# Fitting a nanobody to a Pedobacter helix-turn-helix regulator

A lysine stands out from the first helix of this site, a positive charge beside a hydrophobic strip of isoleucine, alanine and leucine. It belongs to the target, a helix-turn-helix transcriptional regulator from Pedobacter, and the binder was a nanobody.

Target sequence: MKKEAGIVIKAIRLRLGYKQEYVAQKINISASLLGHIENGRVGLDIDKLYLLANLYHVLPRNILEIAIELYKNKTEDGLDRAISYITTK

Starting nanobody: QVQLQESGGGLVQAGGSLRLSCAASGSTVSDNDVTWYRQAPGKQREWVATMISAGYKFYASSVEGRFTLSRDNAKNTVYLQMNSLKPEDTAVYYCNLDEDGTDYWGQGTQVTVSS

The two are predicted to dock like this:
Amino acid sequence: MKKEAGIVIKAIRLRLGYKQEYVAQKINISASLLGHIENGRVGLDIDKLYLLANLYHVLPRNILEIAIELYKNKTEDGLDRAISYITTK
Amino acid sequence: QVQLQESGGGLVQAGGSLRLSCAASGSTVSDNDVTWYRQAPGKQREWVATMISAGYKFYASSVEGRFTLSRDNAKNTVYLQMNSLKPEDTAVYYCNLDEDGTDYWGQGTQVTVSS
């Protein structure tokens, strides 16, 4: 699941227009570590999930739900719409 | 040394189509994230679409359903197919390649959509 979680947080960051350096600084990690998390090389722990969700103004459960859906379905259909829905108000 | 070259811009009438190309050298489009941005005169640069290395594609709401990303790994090139163009799409389009947190930028290609 770390690959799918990484894809979801990367997609949210891109849609919000944030640079990796900005996000990494806000949650007090290196840009390199954020890059590894987004690329699925390092797992997204619960503490970082919470910090990212707060920064992105989304619910942590929405990130997990989309990641689980991507893992189960293995398809890009609906992923872009789901990310748009949780980041648009 | 990573270099990006955008091409395919031009003048088209509203409702028309263009295909932009972003050809990379010094890095690989299939291993990295490739993003299209655009900047209209007097406006901030805005995100258009991203293809991540895994092949997933994400679009700004203003272009969803009209623009399509693809890539040709043999040519090391990412394409932006732009259909149903509107005057609001008039901008300089920039290609960005994100290689492990380092951003590389092309020079941009002008797209002008007339009514």
């Amino acid at each position: 699941m770390k690959k799918e979680a990484g894809i979801v947080i990367k997609a949210i960051r891109l849609r919000l227009g944030y640079k990796q350096e900005y996000v990494a600084q806000k949650i007090n990690i290196s840009a390199s570590l954020l890059g590894h998390i987004e690329n699925g090389r390092v797992g997204l722990d619960i503490d970082k999930l919470y910090l990212l969700a707060n920064l992105y103004h989304v619910l942590p459960r929405n990130i997990l739900e989309i990641a689980i859906e991507l893992y189960k379905n293995k398809t890009e259909d609906g992923l872009d719409r789901a990310i748009s829905y949780i980041t648009t108000k | 040394q990573v270099q990006l070259q955008e091409s395919g811009g031009g003048l088209v009438q509203a409702g028309g189509s263009l295909r932009l190309s972003c050809a990379a050298s010094g890095s690989t489009v299939s291993d990295n994230d490739v993003t299209w941005y655009r900047q209209a005169p007097g406006k901030q640069r805005e995100w258009v679409a991203t293809m991540i290395s895994a092949g997933y594609k994400f679009y700004a709401s203003s272009v969803e359903g009209r623009f399509t990303l693809s890539r040709d790994n043999a040519k090391n090139t990412v394409y932006l197919q732009m259909n149903s163009l509107k005057p609001e799409d008039t901008a300089v389009y920039y290609c960005n390649l994100d290689e492990d947190g380092t951003d590389y930028w092309g020079q941009g290609t002008q797209v002008t959509v007339s009514s």

Numbering runs sequentially along each chain, without an antibody scheme. All structures and binding effects here came from computer prediction, and none was measured.

At the start, the nanobody's CDR2 covered the target's I7, A11, L14, L70 and L79, while CDR1 and CDR3 formed salt bridges to the target's K10 and R41. Each mutant carried one nanobody change and was compared with the parent sequence, meaning the best design up to that point.

## F58V

F58, in CDR2, lay against the target's A11, L79 and D80. Replacing it with valine was predicted to boost binding greatly. V58 touched only A11, which suggests that the ring had been too bulky for the space and that a small hydrophobic group suited it better. F58V was carried forward.

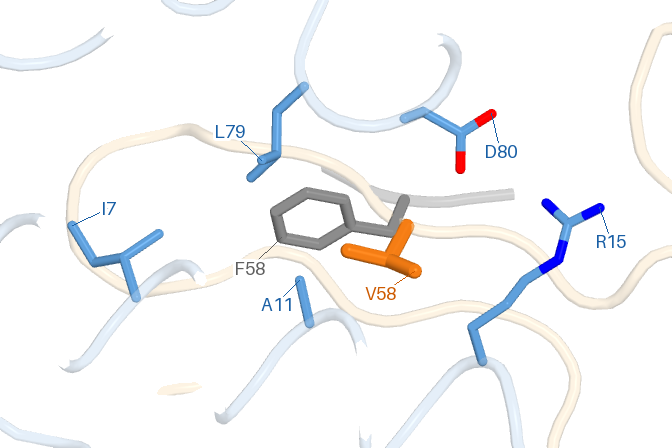
F58V near target I7, A11, R15, L79 and D80, with the old side chain gray, the new one orange and target residues blue. Each close-up shows one of several predicted models, with close polar atoms joined by dashes; only those that persist from model to model count as bonds in the text.

## I52V

The CDR2 residue I52 rested on the target's I7 and K10. Trimming it to valine was predicted to diminish binding sharply, and the mutant could not be placed reliably on the target. The missing carbon may have been needed to reach the helix. I52 stayed.

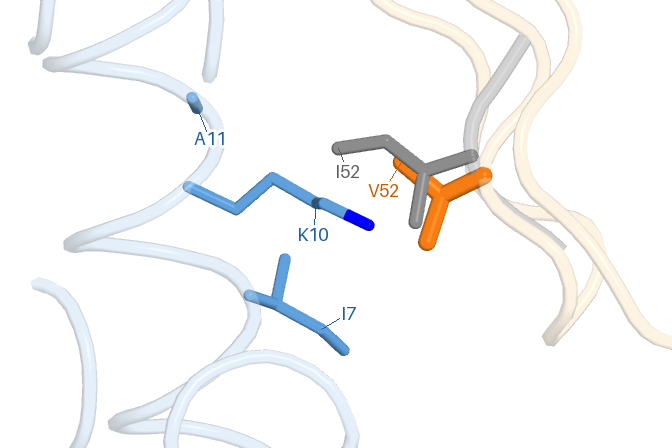
I52V beside target I7, K10 and A11.

## S53Y

S53, also in CDR2, had no consistent contact with the target. A tyrosine here was predicted to boost binding. Y53 lay against the target's I7 and N39 and hydrogen-bonded to the N39 backbone, apparently bridging a gap that serine could not. The nanobody's I52 also gained contact with target A11, and its E64 hydrogen-bonded to target S84. S53Y joined the parent sequence.

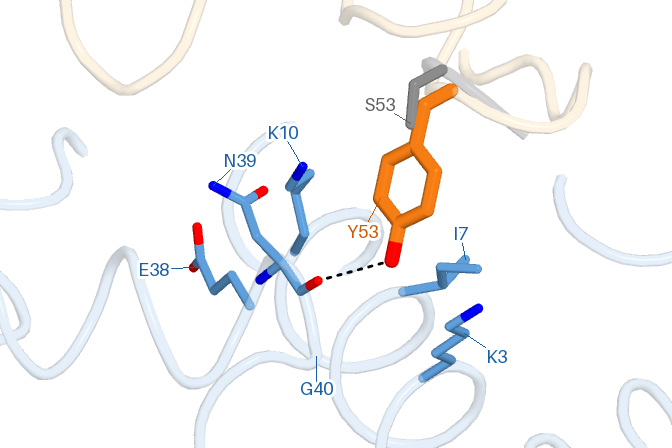
S53Y among target K3, I7, K10, E38, N39 and G40.

## I52V alongside Y53

I52 now touched the target's I7, K10 and A11. In this setting, valine was predicted to diminish binding. V52 reached only I7, and the nanobody's K57 lost a salt bridge it had by then formed with target D77. Both results at position 52 suggest that isoleucine's extra length mattered, and it was retained.

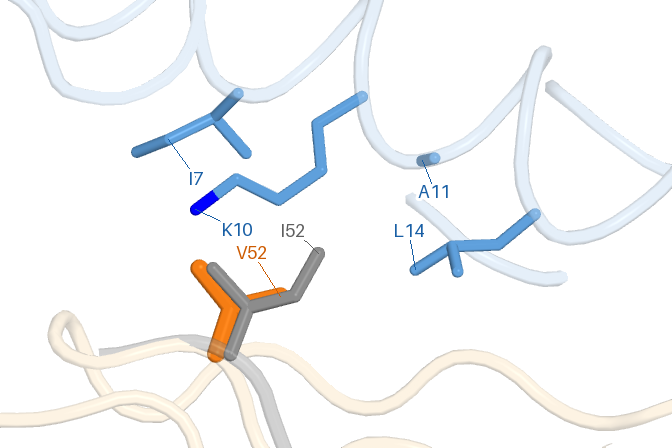
I52V with target I7, K10, A11 and L14.

## V58Y

V58 sat against the target's A11. Changing it to tyrosine was predicted to diminish binding severely, and no dependable docking arrangement emerged. Taken with the phenylalanine result, this points to too little room for an aromatic ring. Valine remained.

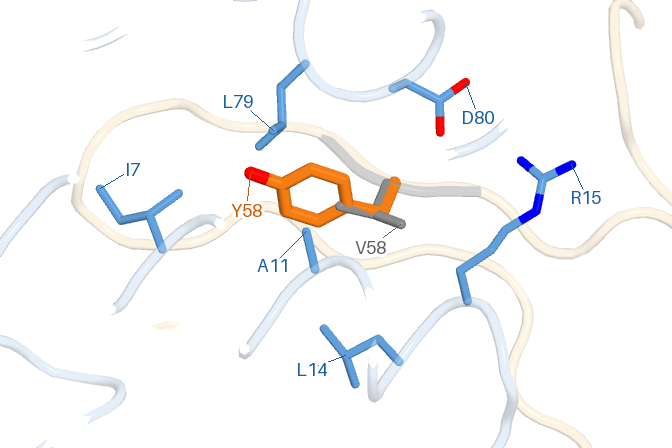
V58Y overlaid on the parent's pose, near target I7, A11, L14, R15, L79 and D80.

## D33S

D33, in CDR1, pressed against the target's K10 and formed a salt bridge with it. Serine was predicted to diminish binding greatly, leaving the complex's geometry uncertain. A short, neutral side chain cannot balance the lysine's charge, so this ion pair was probably an anchor. D33 was kept.

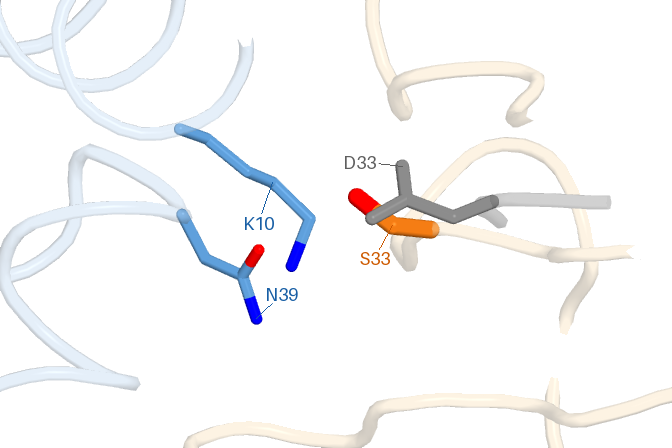
D33S next to target K10 and N39.

## G55Q

G55, in CDR2, only grazed the target's E76. A large drop in binding was predicted for glutamine. Q55 did settle against E76, but the nanobody's I52 lost target A11 and its Y53 no longer rested on target N39. The added side chain, or the loss of glycine's backbone freedom, may have shifted the loop. The change was dropped.

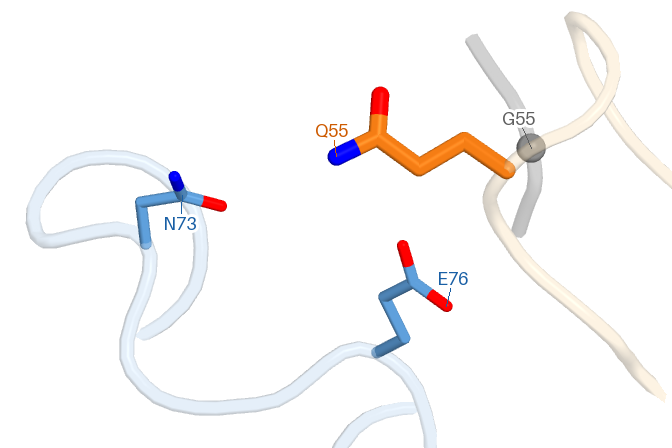
G55Q near target N73 and E76.

## Y53T

Y53 contacted the target's I7 and N39, including the hydrogen bond to the N39 backbone. Threonine was predicted to diminish binding. Like the original serine, T53 made no lasting contact, presumably because its hydroxyl sat on too short a side chain. Tyrosine stayed.

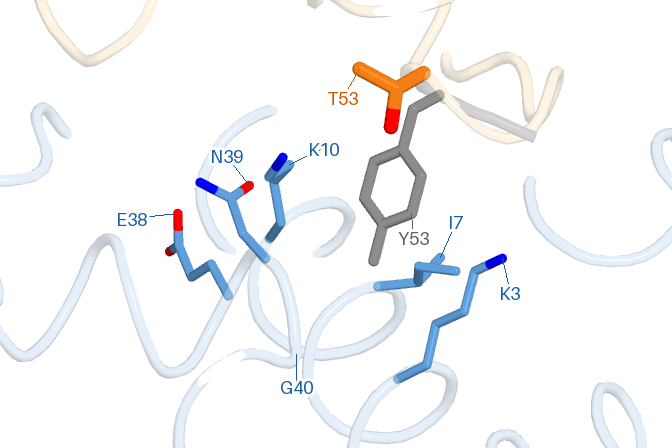
Y53T with target K3, I7, K10, E38, N39 and G40.

## Y56K

Y56, in CDR2, lay across the target's I7, L70, E76 and L79. Swapping it for lysine was predicted to diminish binding steeply, and the model found no convincing placement. Although acidic residues were nearby, a flexible, charged chain was probably a poor cover for this mostly hydrophobic patch. Y56 was retained.

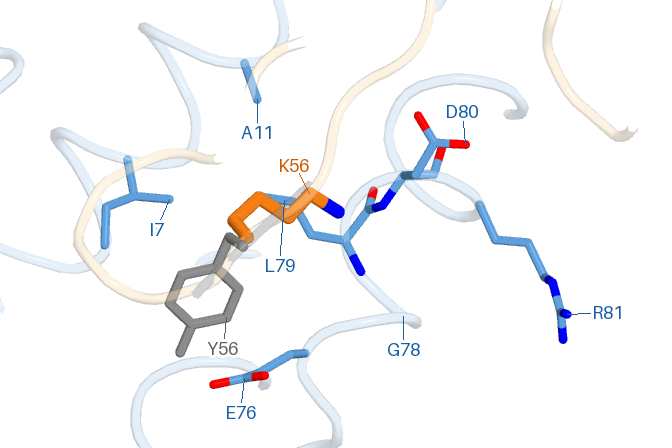
Y56K superimposed on the parent's pose, with target I7, A11, E76, G78, L79, D80 and R81.

## D100E

D100, in CDR3, formed a salt bridge with the target's loop residue R41. Lengthening it to glutamate left predicted binding essentially unchanged. E100 made the same bridge, so the flexible arginine seemed to accommodate either acid. The parent sequence kept D100.

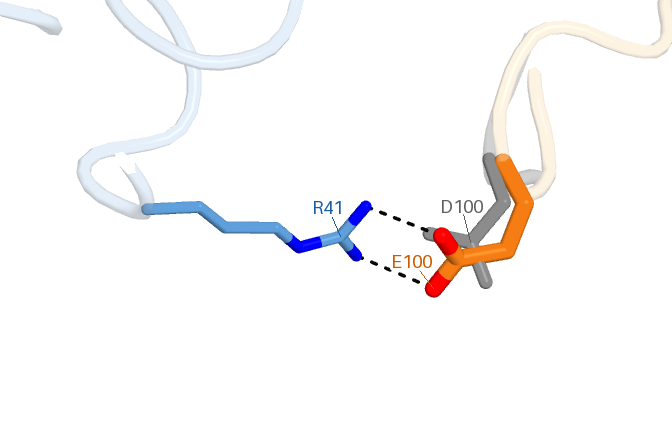
D100E and target R41.

## Y56R

Y56, still touching the target's I7, L70, E76 and L79, was changed to arginine. This was predicted to diminish binding greatly, with no trustworthy bound structure. Arginine has a flat end group, but its charge likely made it a poor match for isoleucine and leucines. It was not adopted.

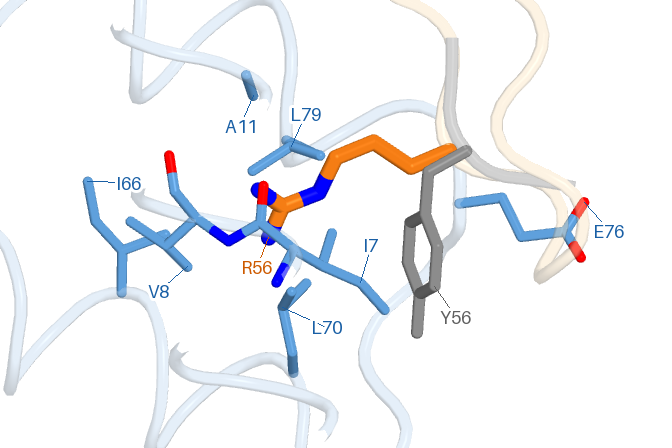
Y56R laid onto the parent's pose, near target I7, V8, A11, I66, L70, E76 and L79.

## Y53F

Y53 met the target's I7 and N39 and hydrogen-bonded to the latter's backbone. Removing its hydroxyl to give phenylalanine was predicted to diminish binding. F53 still touched N39 but lost both the hydrogen bond and I7. The hydroxyl may therefore have held the ring in place as well as bonding. Y53 remained.

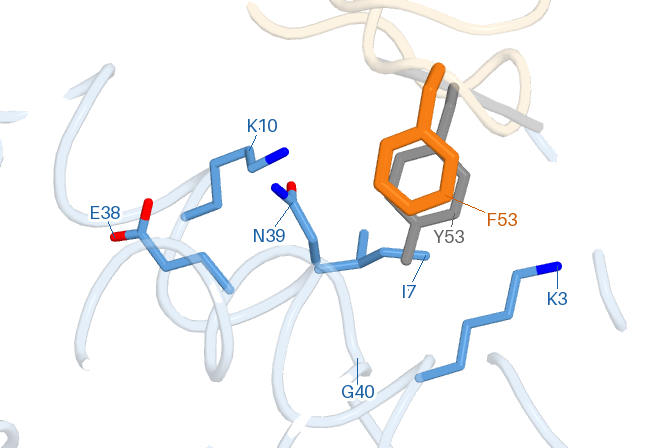
Y53F beside target K3, I7, K10, E38, N39 and G40.

## K57P

K57, in CDR2, formed a salt bridge with the target's D77. Proline was predicted to boost binding. P57 gave up the bridge and merely brushed target D80, so the contacts do not explain the gain. Proline restricts the backbone and may have steadied the loop between Y56 and V58. K57P was carried forward.

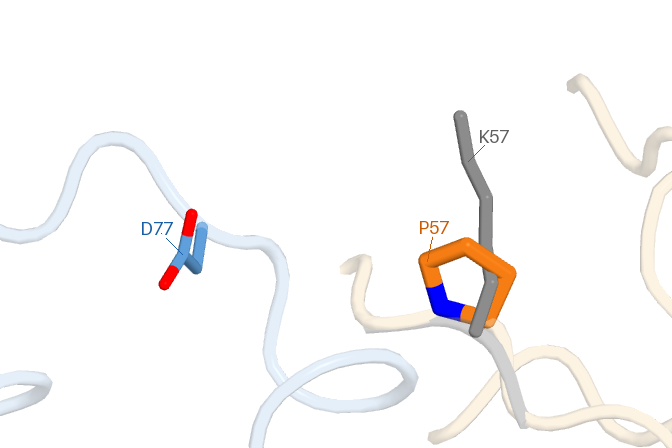
K57P near target D77.

## Y56S

With P57 next door, Y56 rested on the target's I7, L70 and L79. Serine was predicted to diminish binding heavily, and the nanobody's position became uncertain. Serine offers a hydroxyl without the ring, suggesting that the patch needed a broad nonpolar surface. Tyrosine was kept.

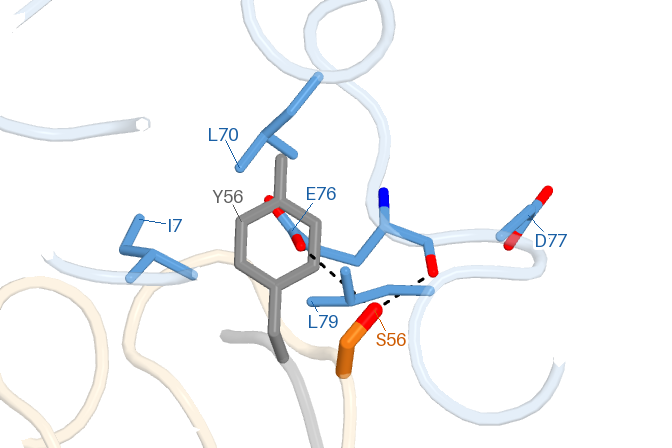
Y56S with target I7, L70, E76, D77 and L79.

## T50V

T50, in CDR2, touched the target's L14. Valine, similar in shape but with a methyl in place of the hydroxyl, was predicted to diminish binding sharply. V50 still touched L14, so the contacts leave this unexplained. The hydroxyl might have supported the nanobody's own structure. T50 stayed.

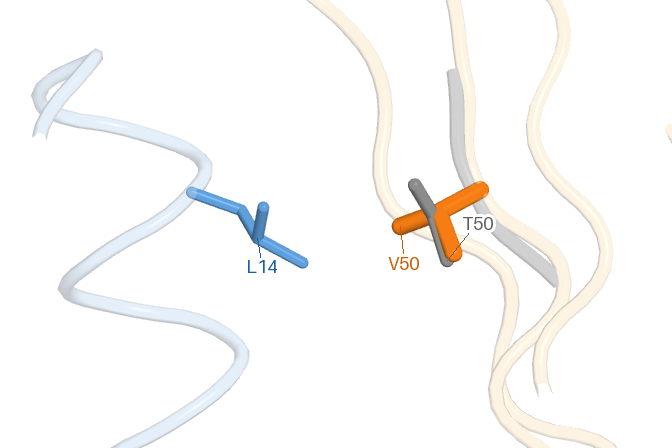
T50V against target L14.

## Y56R alongside P57

Y56, covering the target's I7, L70 and L79, was replaced by arginine in the proline-containing parent sequence. Once more the change was predicted to diminish binding greatly, and no reliable complex emerged. The neighboring proline apparently did not make a charge any more suitable here. Y56 was left in place.

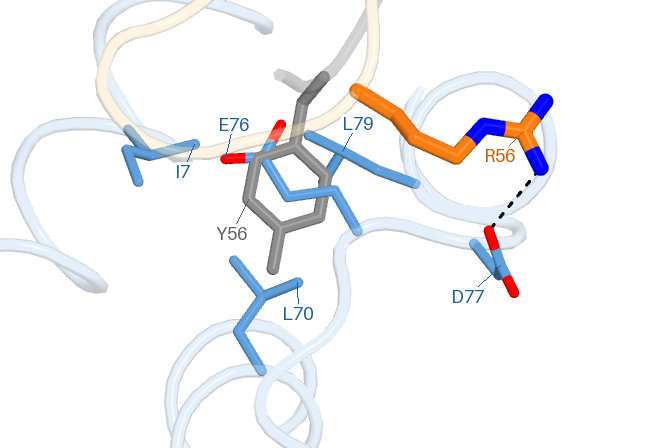
Y56R near target I7, L70, E76, D77 and L79.

## The resulting design

The best design combined F58V, S53Y and K57P. It had a confidently modelled interface and was predicted to bind far better than the starting nanobody.

Final sequence: QVQLQESGGGLVQAGGSLRLSCAASGSTVSDNDVTWYRQAPGKQREWVATMIYAGYPVYASSVEGRFTLSRDNAKNTVYLQMNSLKPEDTAVYYCNLDEDGTDYWGQGTQVTVSS

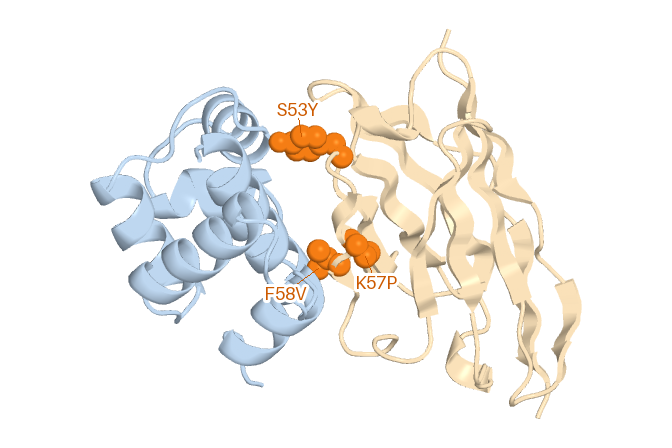
The whole final complex, with the target pale blue, the nanobody pale orange and side chains that differ from the start as orange spheres.

## What this target wants from a binder

The predictions favored a closely fitted CDR2 over the target's hydrophobic surface. That meant isoleucine at nanobody position 52 against target I7, K10 and A11, tyrosine at 56 across target I7, L70 and L79, and a small valine at 58 over target A11. Position 53 did best with tyrosine, which had both the reach and the hydroxyl to bond to the target's N39 backbone. Glycine at 55, proline at 57 and threonine at 50 were also preferred, for less certain reasons.

Around this core, the models favored aspartate at 33 for target K10 and accepted either acid at 100 for target R41. The nanobody's W47 lay on target L14 and R15, its Y59 contacted target D80, and its E64 paired with target R15 despite sitting near the like-charged D80. Those three positions were not varied.

The predictions argued against an aromatic ring at 58, a shorter chain at 52, a basic or small polar residue at 56, removing the charge at 33, glutamine at 55 and valine at 50.